# Mutating a nanobody against a DUF5615 protein

The surface this nanobody covered in the model was a short stretch of loop and the helix that follows it, on a DUF5615 domain-containing protein from Spirosoma. It offered exposed tyrosines and aliphatic side chains, flanked by polar groups. None of the binders below was made or assayed, so all structures and binding effects are predictions.

Target sequence, possibly one domain of the protein: MKLTDFAILADENINPILVNTLRDNGFDVAHINDVGLGNTPDYVILSYAYNQNRIVLTLDDDFGTLIFKNKQPFIGIIRLHPGHLIGNIHIPTLQAILATDIDYQLPFLLIAEKRTDRIHIRYRTYTT

Starting nanobody: EVQLVESGGGLVQAGGSLRLSCVASGITLGNNFLAWYRQPPGNERDWVATINDDKKDYADSVKGRFTVSRDNAKNTLYLQMNSLEPEDTATYYCWDLLHAIWGQGTLVTVSS

Co-folded model of the target and the binder:
Amino acid sequence: MKLTDFAILADENINPILVNTLRDNGFDVAHINDVGLGNTPDYVILSYAYNQNRIVLTLDDDFGTLIFKNKQPFIGIIRLHPGHLIGNIHIPTLQAILATDIDYQLPFLLIAEKRTDRIHIRYRTYTT
Amino acid sequence: EVQLVESGGGLVQAGGSLRLSCVASGITLGNNFLAWYRQPPGNERDWVATINDDKKDYADSVKGRFTVSRDNAKNTLYLQMNSLEPEDTATYYCWDLLHAIWGQGTLVTVSS
Repeated sequence: MKLTDFAILADENINPILVNTLRDNGFDVAHINDVGLGNTPDYVILSYAYNQNRIVLTLDDDFGTLIFKNKQPFIGIIRLHPGHLIGNIHIPTLQAILATDIDYQLPFLLIAEKRTDRIHIRYRTYTT
Repeated sequence: EVQLVESGGGLVQAGGSLRLSCVASGITLGNNFLAWYRQPPGNERDWVATINDDKKDYADSVKGRFTVSRDNAKNTLYLQMNSLEPEDTATYYCWDLLHAIWGQGTLVTVSS
């Protein structure tokens, strides 16, 4: 699958400018605040995203426990790192993800790290 | 069609108790992933409690005081609220994850 095949749920920490960047590139993006779930535990967010056939866009590393320890079902997770970089700082990070040619297998985890001199992308799938 | 209707809100003194109900119509709640949220006046909607199958979870601010439950025979979700505090004043909403629907809310006012 291509990245453009997925609808996206942006968690509460994703700045609206990042959402608008994705929408401008043709993505179906729902922000958790717009559906009334802004102050919601991560396991509820992940369950909602799975039910809505959406991948999760997040700054948060707490989803790792849910998917690996608790084995909670998910479609895909994109994590932008570092999580403390706010505003438009992760626009280049998103652009690097959009430029990456991956044949996505489900479920997947993609971690995009903004480093001083480049964007480092890690992709994993957990099929059995 | 598909509706969730909250009731049981009202004015109560601090330390008091209320039981909220959420009756579903057009759907069967069953063992669905259900939640209570609340929206304090002038604030964002906050998660309060979840029930998924037999597993219950609570926000730290209500743990030990609130109990979520359901009665499948009545197609109803409940929130038992004990030891109420003025900070519990909010409109309370029920939510069904599977159908992504909210109720209309019921107002709870806790006076000092």

Residues are numbered sequentially along each chain, without an antibody numbering scheme. The target's loop contributed L37, N39, T40 and P41, and its helix contributed Y43, V44, S47, Y48 and N51. Each mutant was compared with the parent, the best design up to that point.

## W to G at position 95

The binder's W95, in CDR3, lay against target L37, V44 and Y48. Changing it to glycine produced a large predicted loss, and the mutant could not be placed reliably on the target. Glycine has no side chain, so the mutation probably emptied a hydrophobic contact spanning loop and helix.

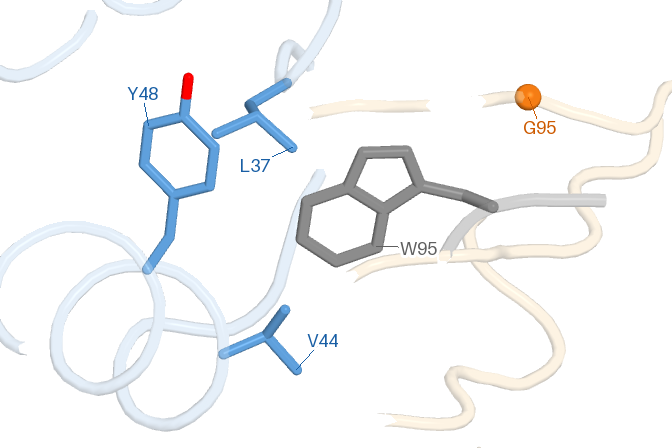
W to G at position 95 beside target L37, V44 and Y48, with the old side chain gray, the new one orange and target residues blue. Dashes in these pictures mark polar contacts in a single prediction; the discussion ignores those that don't recur across predictions.

## F to W at position 33

In CDR1, F33 rested on target Y43 and V44. With tryptophan there, predicted affinity was much lower, and no dependable binding pose emerged. The larger ring system may have crowded the helix.

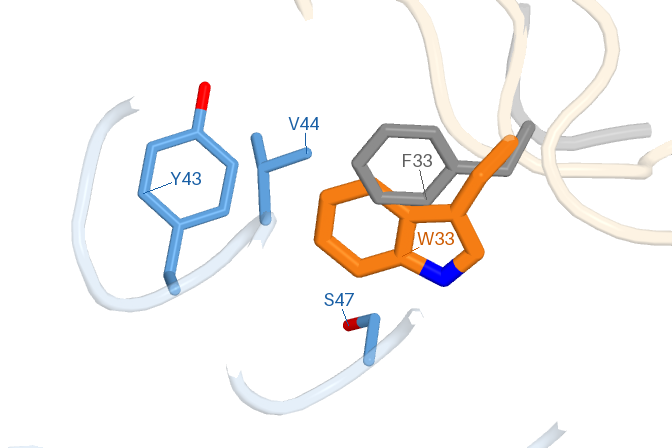
F to W at position 33, with target Y43, V44 and S47.

## D to M at position 57

The CDR2 residue D57 touched target Y43 and hydrogen-bonded to it. The methionine mutant came out far behind in the prediction, with its position on the target uncertain. A carboxylate is a good acceptor for a tyrosine hydroxyl, and methionine's sulfur was probably a poor substitute.

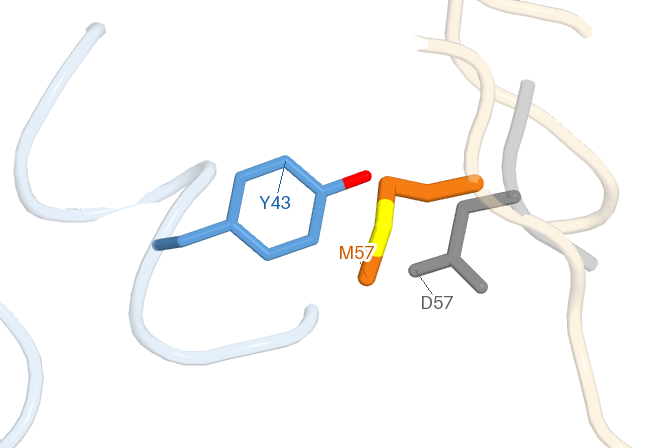
D to M at position 57, with target Y43.

## W to A at position 95

Alanine took the place of the tryptophan that contacted target L37, V44 and Y48. This was predicted to diminish binding sharply, and the model settled on no convincing complex. A methyl group apparently could not cover the area of an indole ring.

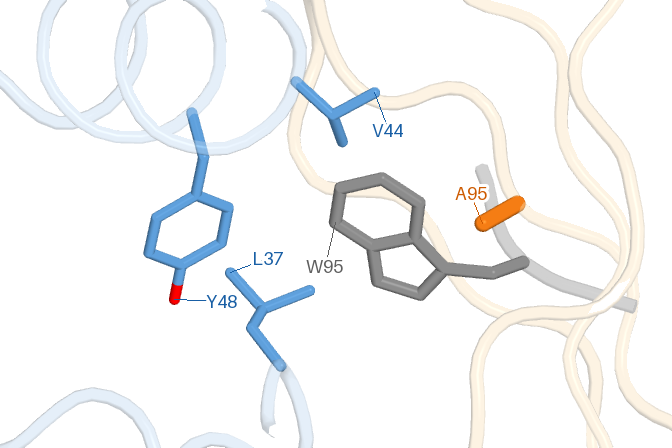
W to A at position 95, with target L37, V44 and Y48.

## L to I at position 97

L97, in CDR3, nestled against target S47, Y48 and N51, and made a backbone hydrogen bond to N51. The isoleucine mutant was inferior by the score. It still reached S47 and Y48 but lost both the packing and the bond at N51. Isoleucine branches closer to the backbone than leucine, which may have shifted the loop.

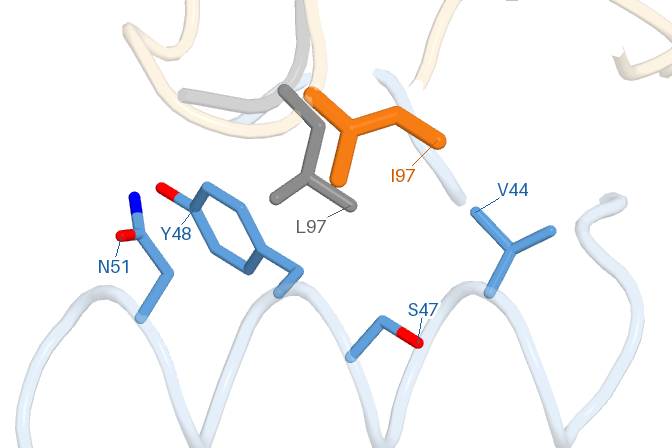
L to I at position 97, with target V44, S47, Y48 and N51.

## L to T at position 98

The neighboring L98 met the target through a backbone hydrogen bond to N51. Threonine here brought a large predicted loss and left the pose in doubt. Since any side chain could in principle keep a backbone bond, the effect may have been indirect, with threonine's early branch altering the shape of CDR3.

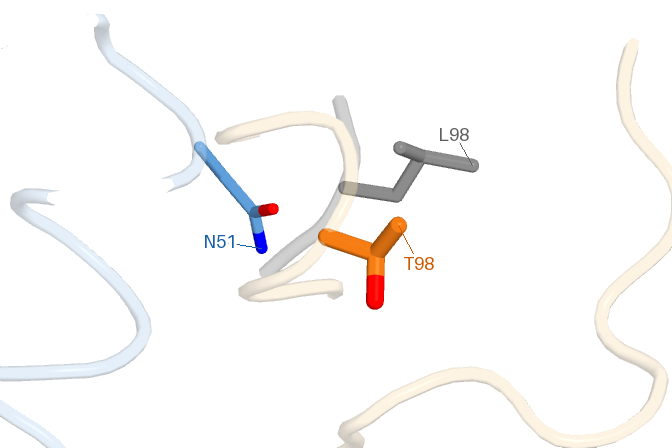
L to T at position 98, with target N51.

## L to F at position 97

Phenylalanine replaced the leucine seated against target S47, Y48 and N51. Predicted affinity was far lower, and no trustworthy arrangement of the two proteins was found. The rigid ring was plausibly too bulky for that seat.

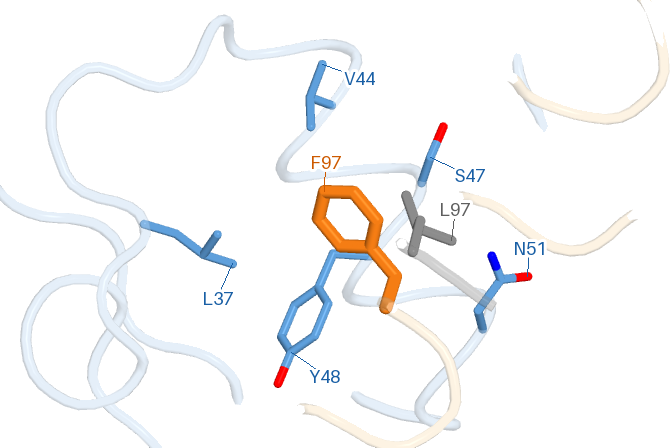
L to F at position 97, with target L37, V44, S47, Y48 and N51.

## F to L at position 33

The binder's phenylalanine on target Y43 and V44 was changed to leucine. This mutant came out ahead in the prediction and became the parent. L33 made no persistent contact with the target, so the contacts did not explain the gain. Given the tryptophan result, one possibility is that less bulk here let the rest of the interface settle.

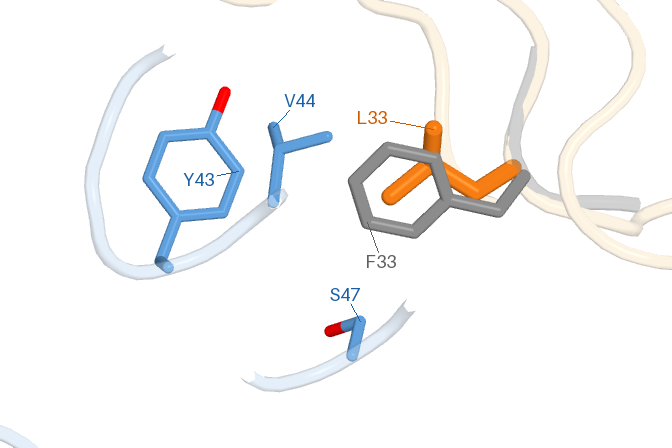
F to L at position 33, with target Y43, V44 and S47.

## W to I at position 95

In the parent now carrying L33, isoleucine replaced the tryptophan lying across target L37, V44 and Y48. The mutant was greatly inferior by the score and lacked a reliable pose. Together with glycine and alanine, this suggested that the site needed a broad, flat side chain, and that hydrophobicity alone was insufficient.

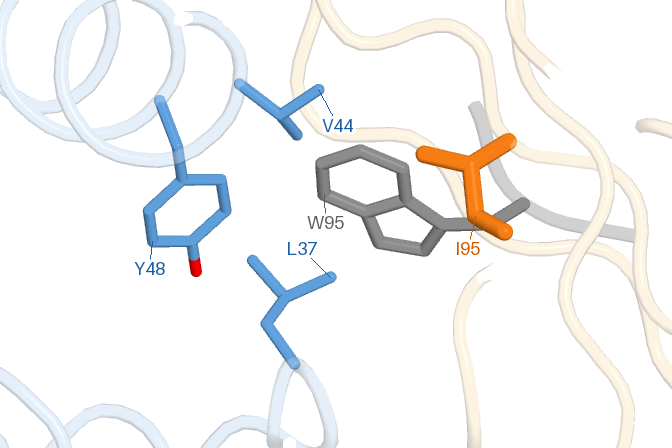
W to I at position 95, with target L37, V44 and Y48.

## T to Y at position 50

T50, in CDR2, only grazed target Y43 and V44. Tyrosine at this position was predicted to diminish binding. The new ring packed against both residues, while the binder's L33 gained contact with Y43 and its N52 hydrogen-bonded to it. However, binder D57 lost its bond and packing with Y43. The added contacts apparently did not repay what they displaced.

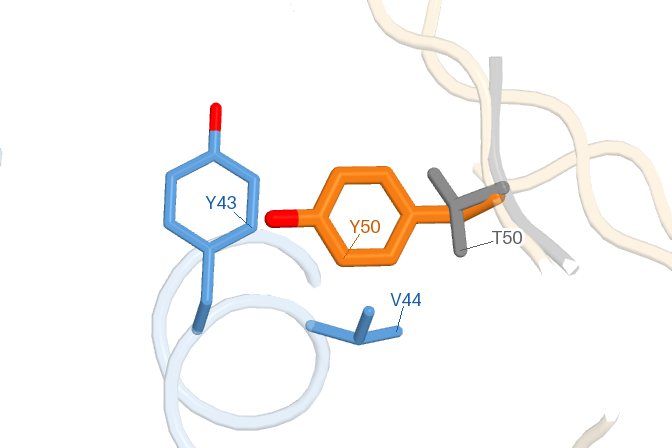
T to Y at position 50, with target Y43 and V44.

## D to W at position 57

The aspartate bonded to target Y43 was exchanged for tryptophan. A large predicted loss followed, with no well-defined complex. Like methionine, tryptophan is larger than aspartate and lacks a strong acceptor, so both results pointed to a need for a compact hydrogen-bond partner.

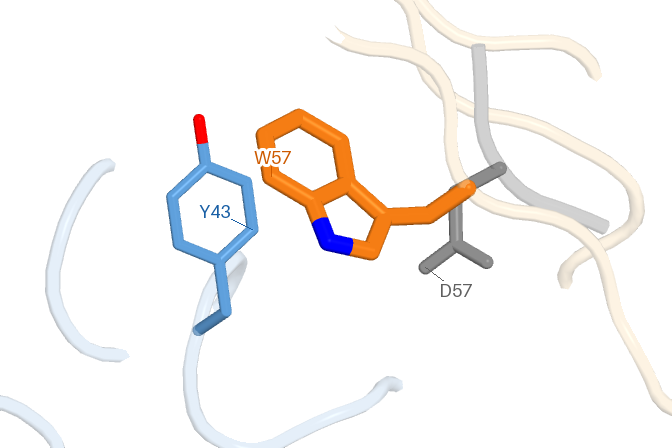
D to W at position 57, with target Y43.

## A to M at position 100

A100, in CDR3, made only glancing contact with target Y48 and Q52. The methionine mutant came out far behind in the prediction. M100 reached Q52, but the backbone-to-backbone bond between binder W47 and target N39 disappeared. So did binder L98's bond to target N51 and a contact between binder W102 and target G36. The long side chain may have nudged the whole nanobody out of register.

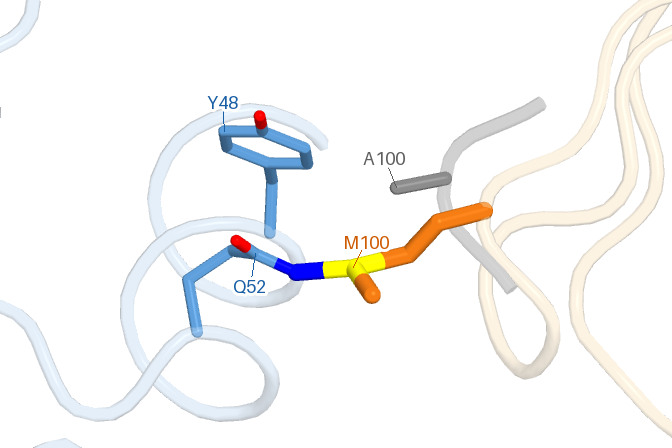
A to M at position 100, with target Y48 and Q52.

## L to Q at position 98

Glutamine replaced the leucine whose backbone bonded to target N51. Predicted affinity was essentially unchanged, and the parent was kept. Q98 only brushed N51, and the backbone bonds from positions 97 and 98 were both gone, an absence that the outcome did not reflect. Glutamine, like leucine and unlike threonine, is unbranched next to the backbone, which may be why it was tolerated.

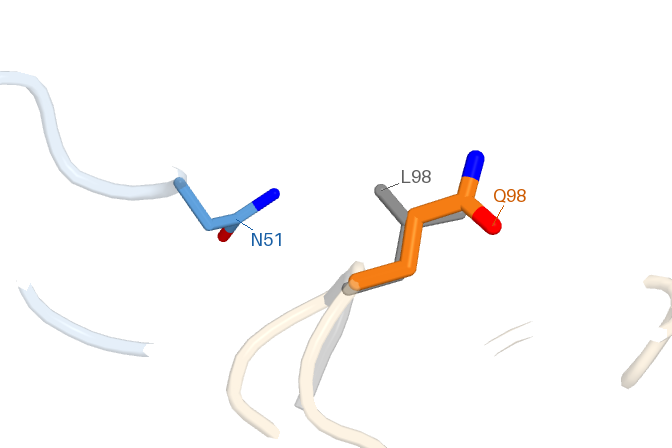
L to Q at position 98, with target N51.

## L to I at position 97, alongside L33

Isoleucine again replaced the leucine touching target S47, Y48 and N51, this time in the parent with L33. The predicted loss was large. As before, I97 kept S47 and Y48 and let go of N51, but now binder L98 lost its backbone bond to N51 too. The change in branching seemed to disturb this part of CDR3 in both backgrounds.

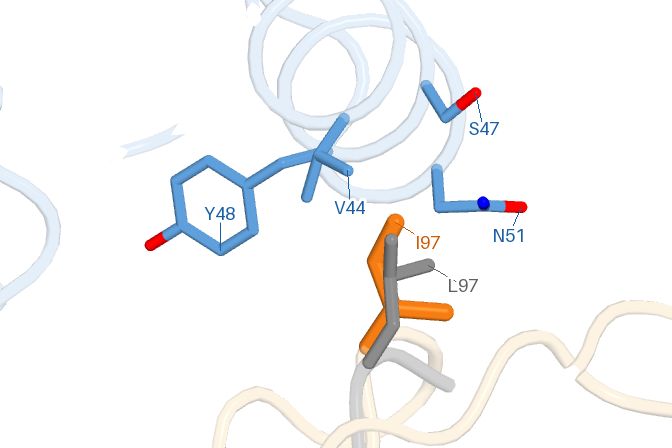
L to I at position 97, with target V44, S47, Y48 and N51.

## A to D at position 100

The alanine at the fringe of target Y48 and Q52 became aspartate. This was predicted to boost binding, and the mutant became the parent, carrying L33 and D100. D100 packed against Y48 and hydrogen-bonded to it, while binder W102 lost its contact with target G36. A short carboxylate probably suited the tyrosine hydroxyl without the disruption seen with methionine.

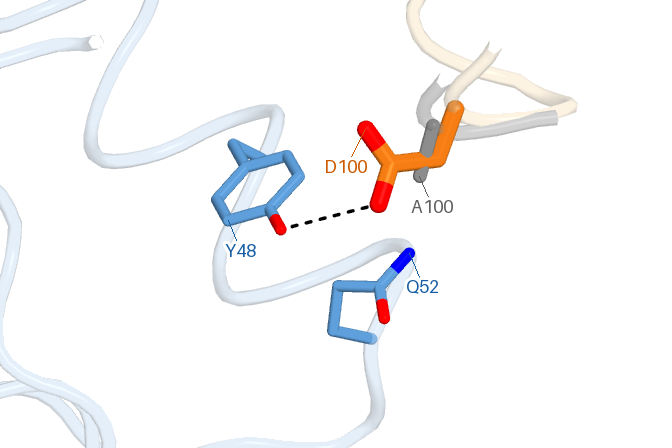
A to D at position 100, with target Y48 and Q52.

## T to R at position 50

Arginine was substituted for the threonine that lightly touched target Y43 and V44. The mutant was far inferior by the score, and its placement was unreliable. As tyrosine had suggested, there may have been little room here, and burying a positive charge could have added to the cost.

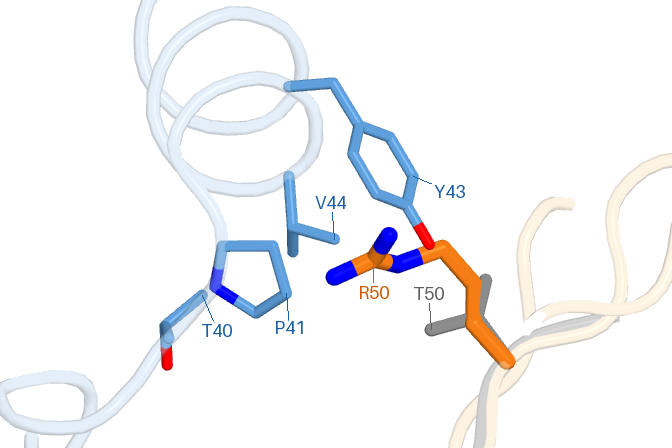
T to R at position 50, laid onto the earlier design's pose, with target T40, P41, Y43 and V44.

## D to G at position 100

The aspartate that touched and bonded to target Y48 was reduced to glycine. Predicted affinity was lower. G100 had no lasting target contact, although binder E44 gained a hydrogen bond to target N39 and binder W102 returned to target G36. These apparently did not compensate, supporting the idea that the interaction with Y48 was useful.

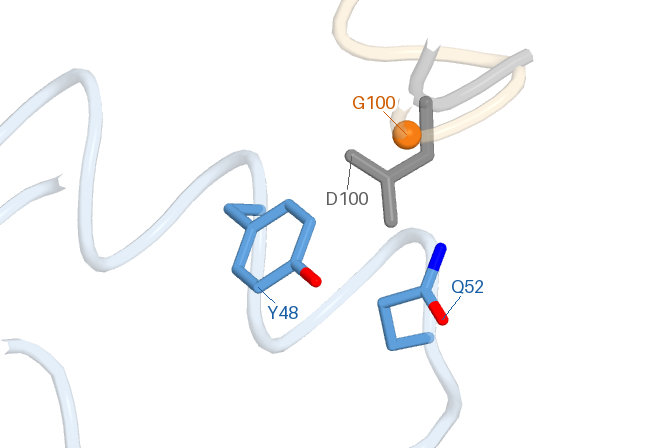
D to G at position 100, with target Y48 and Q52.

## L to T at position 97

Threonine replaced the leucine that lay on target S47, Y48 and N51. The mutant came out far behind in the prediction. T97 kept the backbone bond to N51 but none of the packing. Binder D100 picked up target Q52, while binder W47 and L98 lost their backbone bonds to target N39 and N51, respectively. A small polar side chain probably could not hold this spot on the helix.

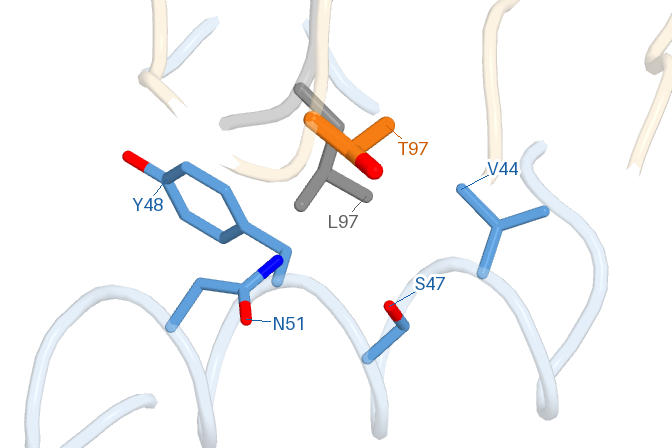
L to T at position 97, with target V44, S47, Y48 and N51.

## The resulting design

The best design carried F to L at position 33 and A to D at position 100. Its predicted affinity was much higher than that of the starting nanobody, and its interface was modelled with confidence.

Final nanobody: EVQLVESGGGLVQAGGSLRLSCVASGITLGNNLLAWYRQPPGNERDWVATINDDKKDYADSVKGRFTVSRDNAKNTLYLQMNSLEPEDTATYYCWDLLHDIWGQGTLVTVSS

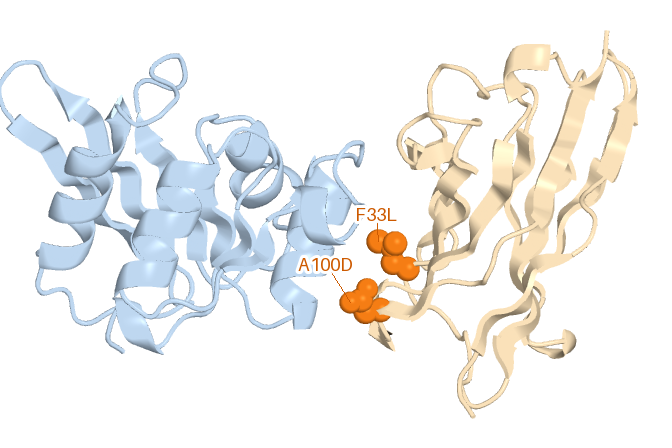
The whole final complex, with the target pale blue, the binder pale orange and the side chains that differ from the start as orange spheres.

## What this target wants from a binder

The predictions favored a closely fitted hydrophobic center: the broad ring of binder W95 across target L37, V44 and Y48, and binder L97 against target S47, Y48 and N51. Smaller residues at 95 were costly, as were isoleucine, threonine and phenylalanine at 97. They also favored a short acidic partner for each target tyrosine, D57 for Y43 and D100 for Y48.

The binder's framework held the target's loop. Y37 and W102 lay on target L37, Y37 bonded to T40, D46 and the W47 backbone bonded to N39, and W47 rested on P41. These binder positions were never mutated, so their preferences remained untested.

Elsewhere, the predictions favored modest size: leucine over an aromatic ring at 33, and threonine over tyrosine or arginine at 50. Position 98 accepted leucine or glutamine but not threonine. They argued against long or bulky side chains at 50, 57 and 100, where even added contact could come at the expense of existing hydrogen bonds.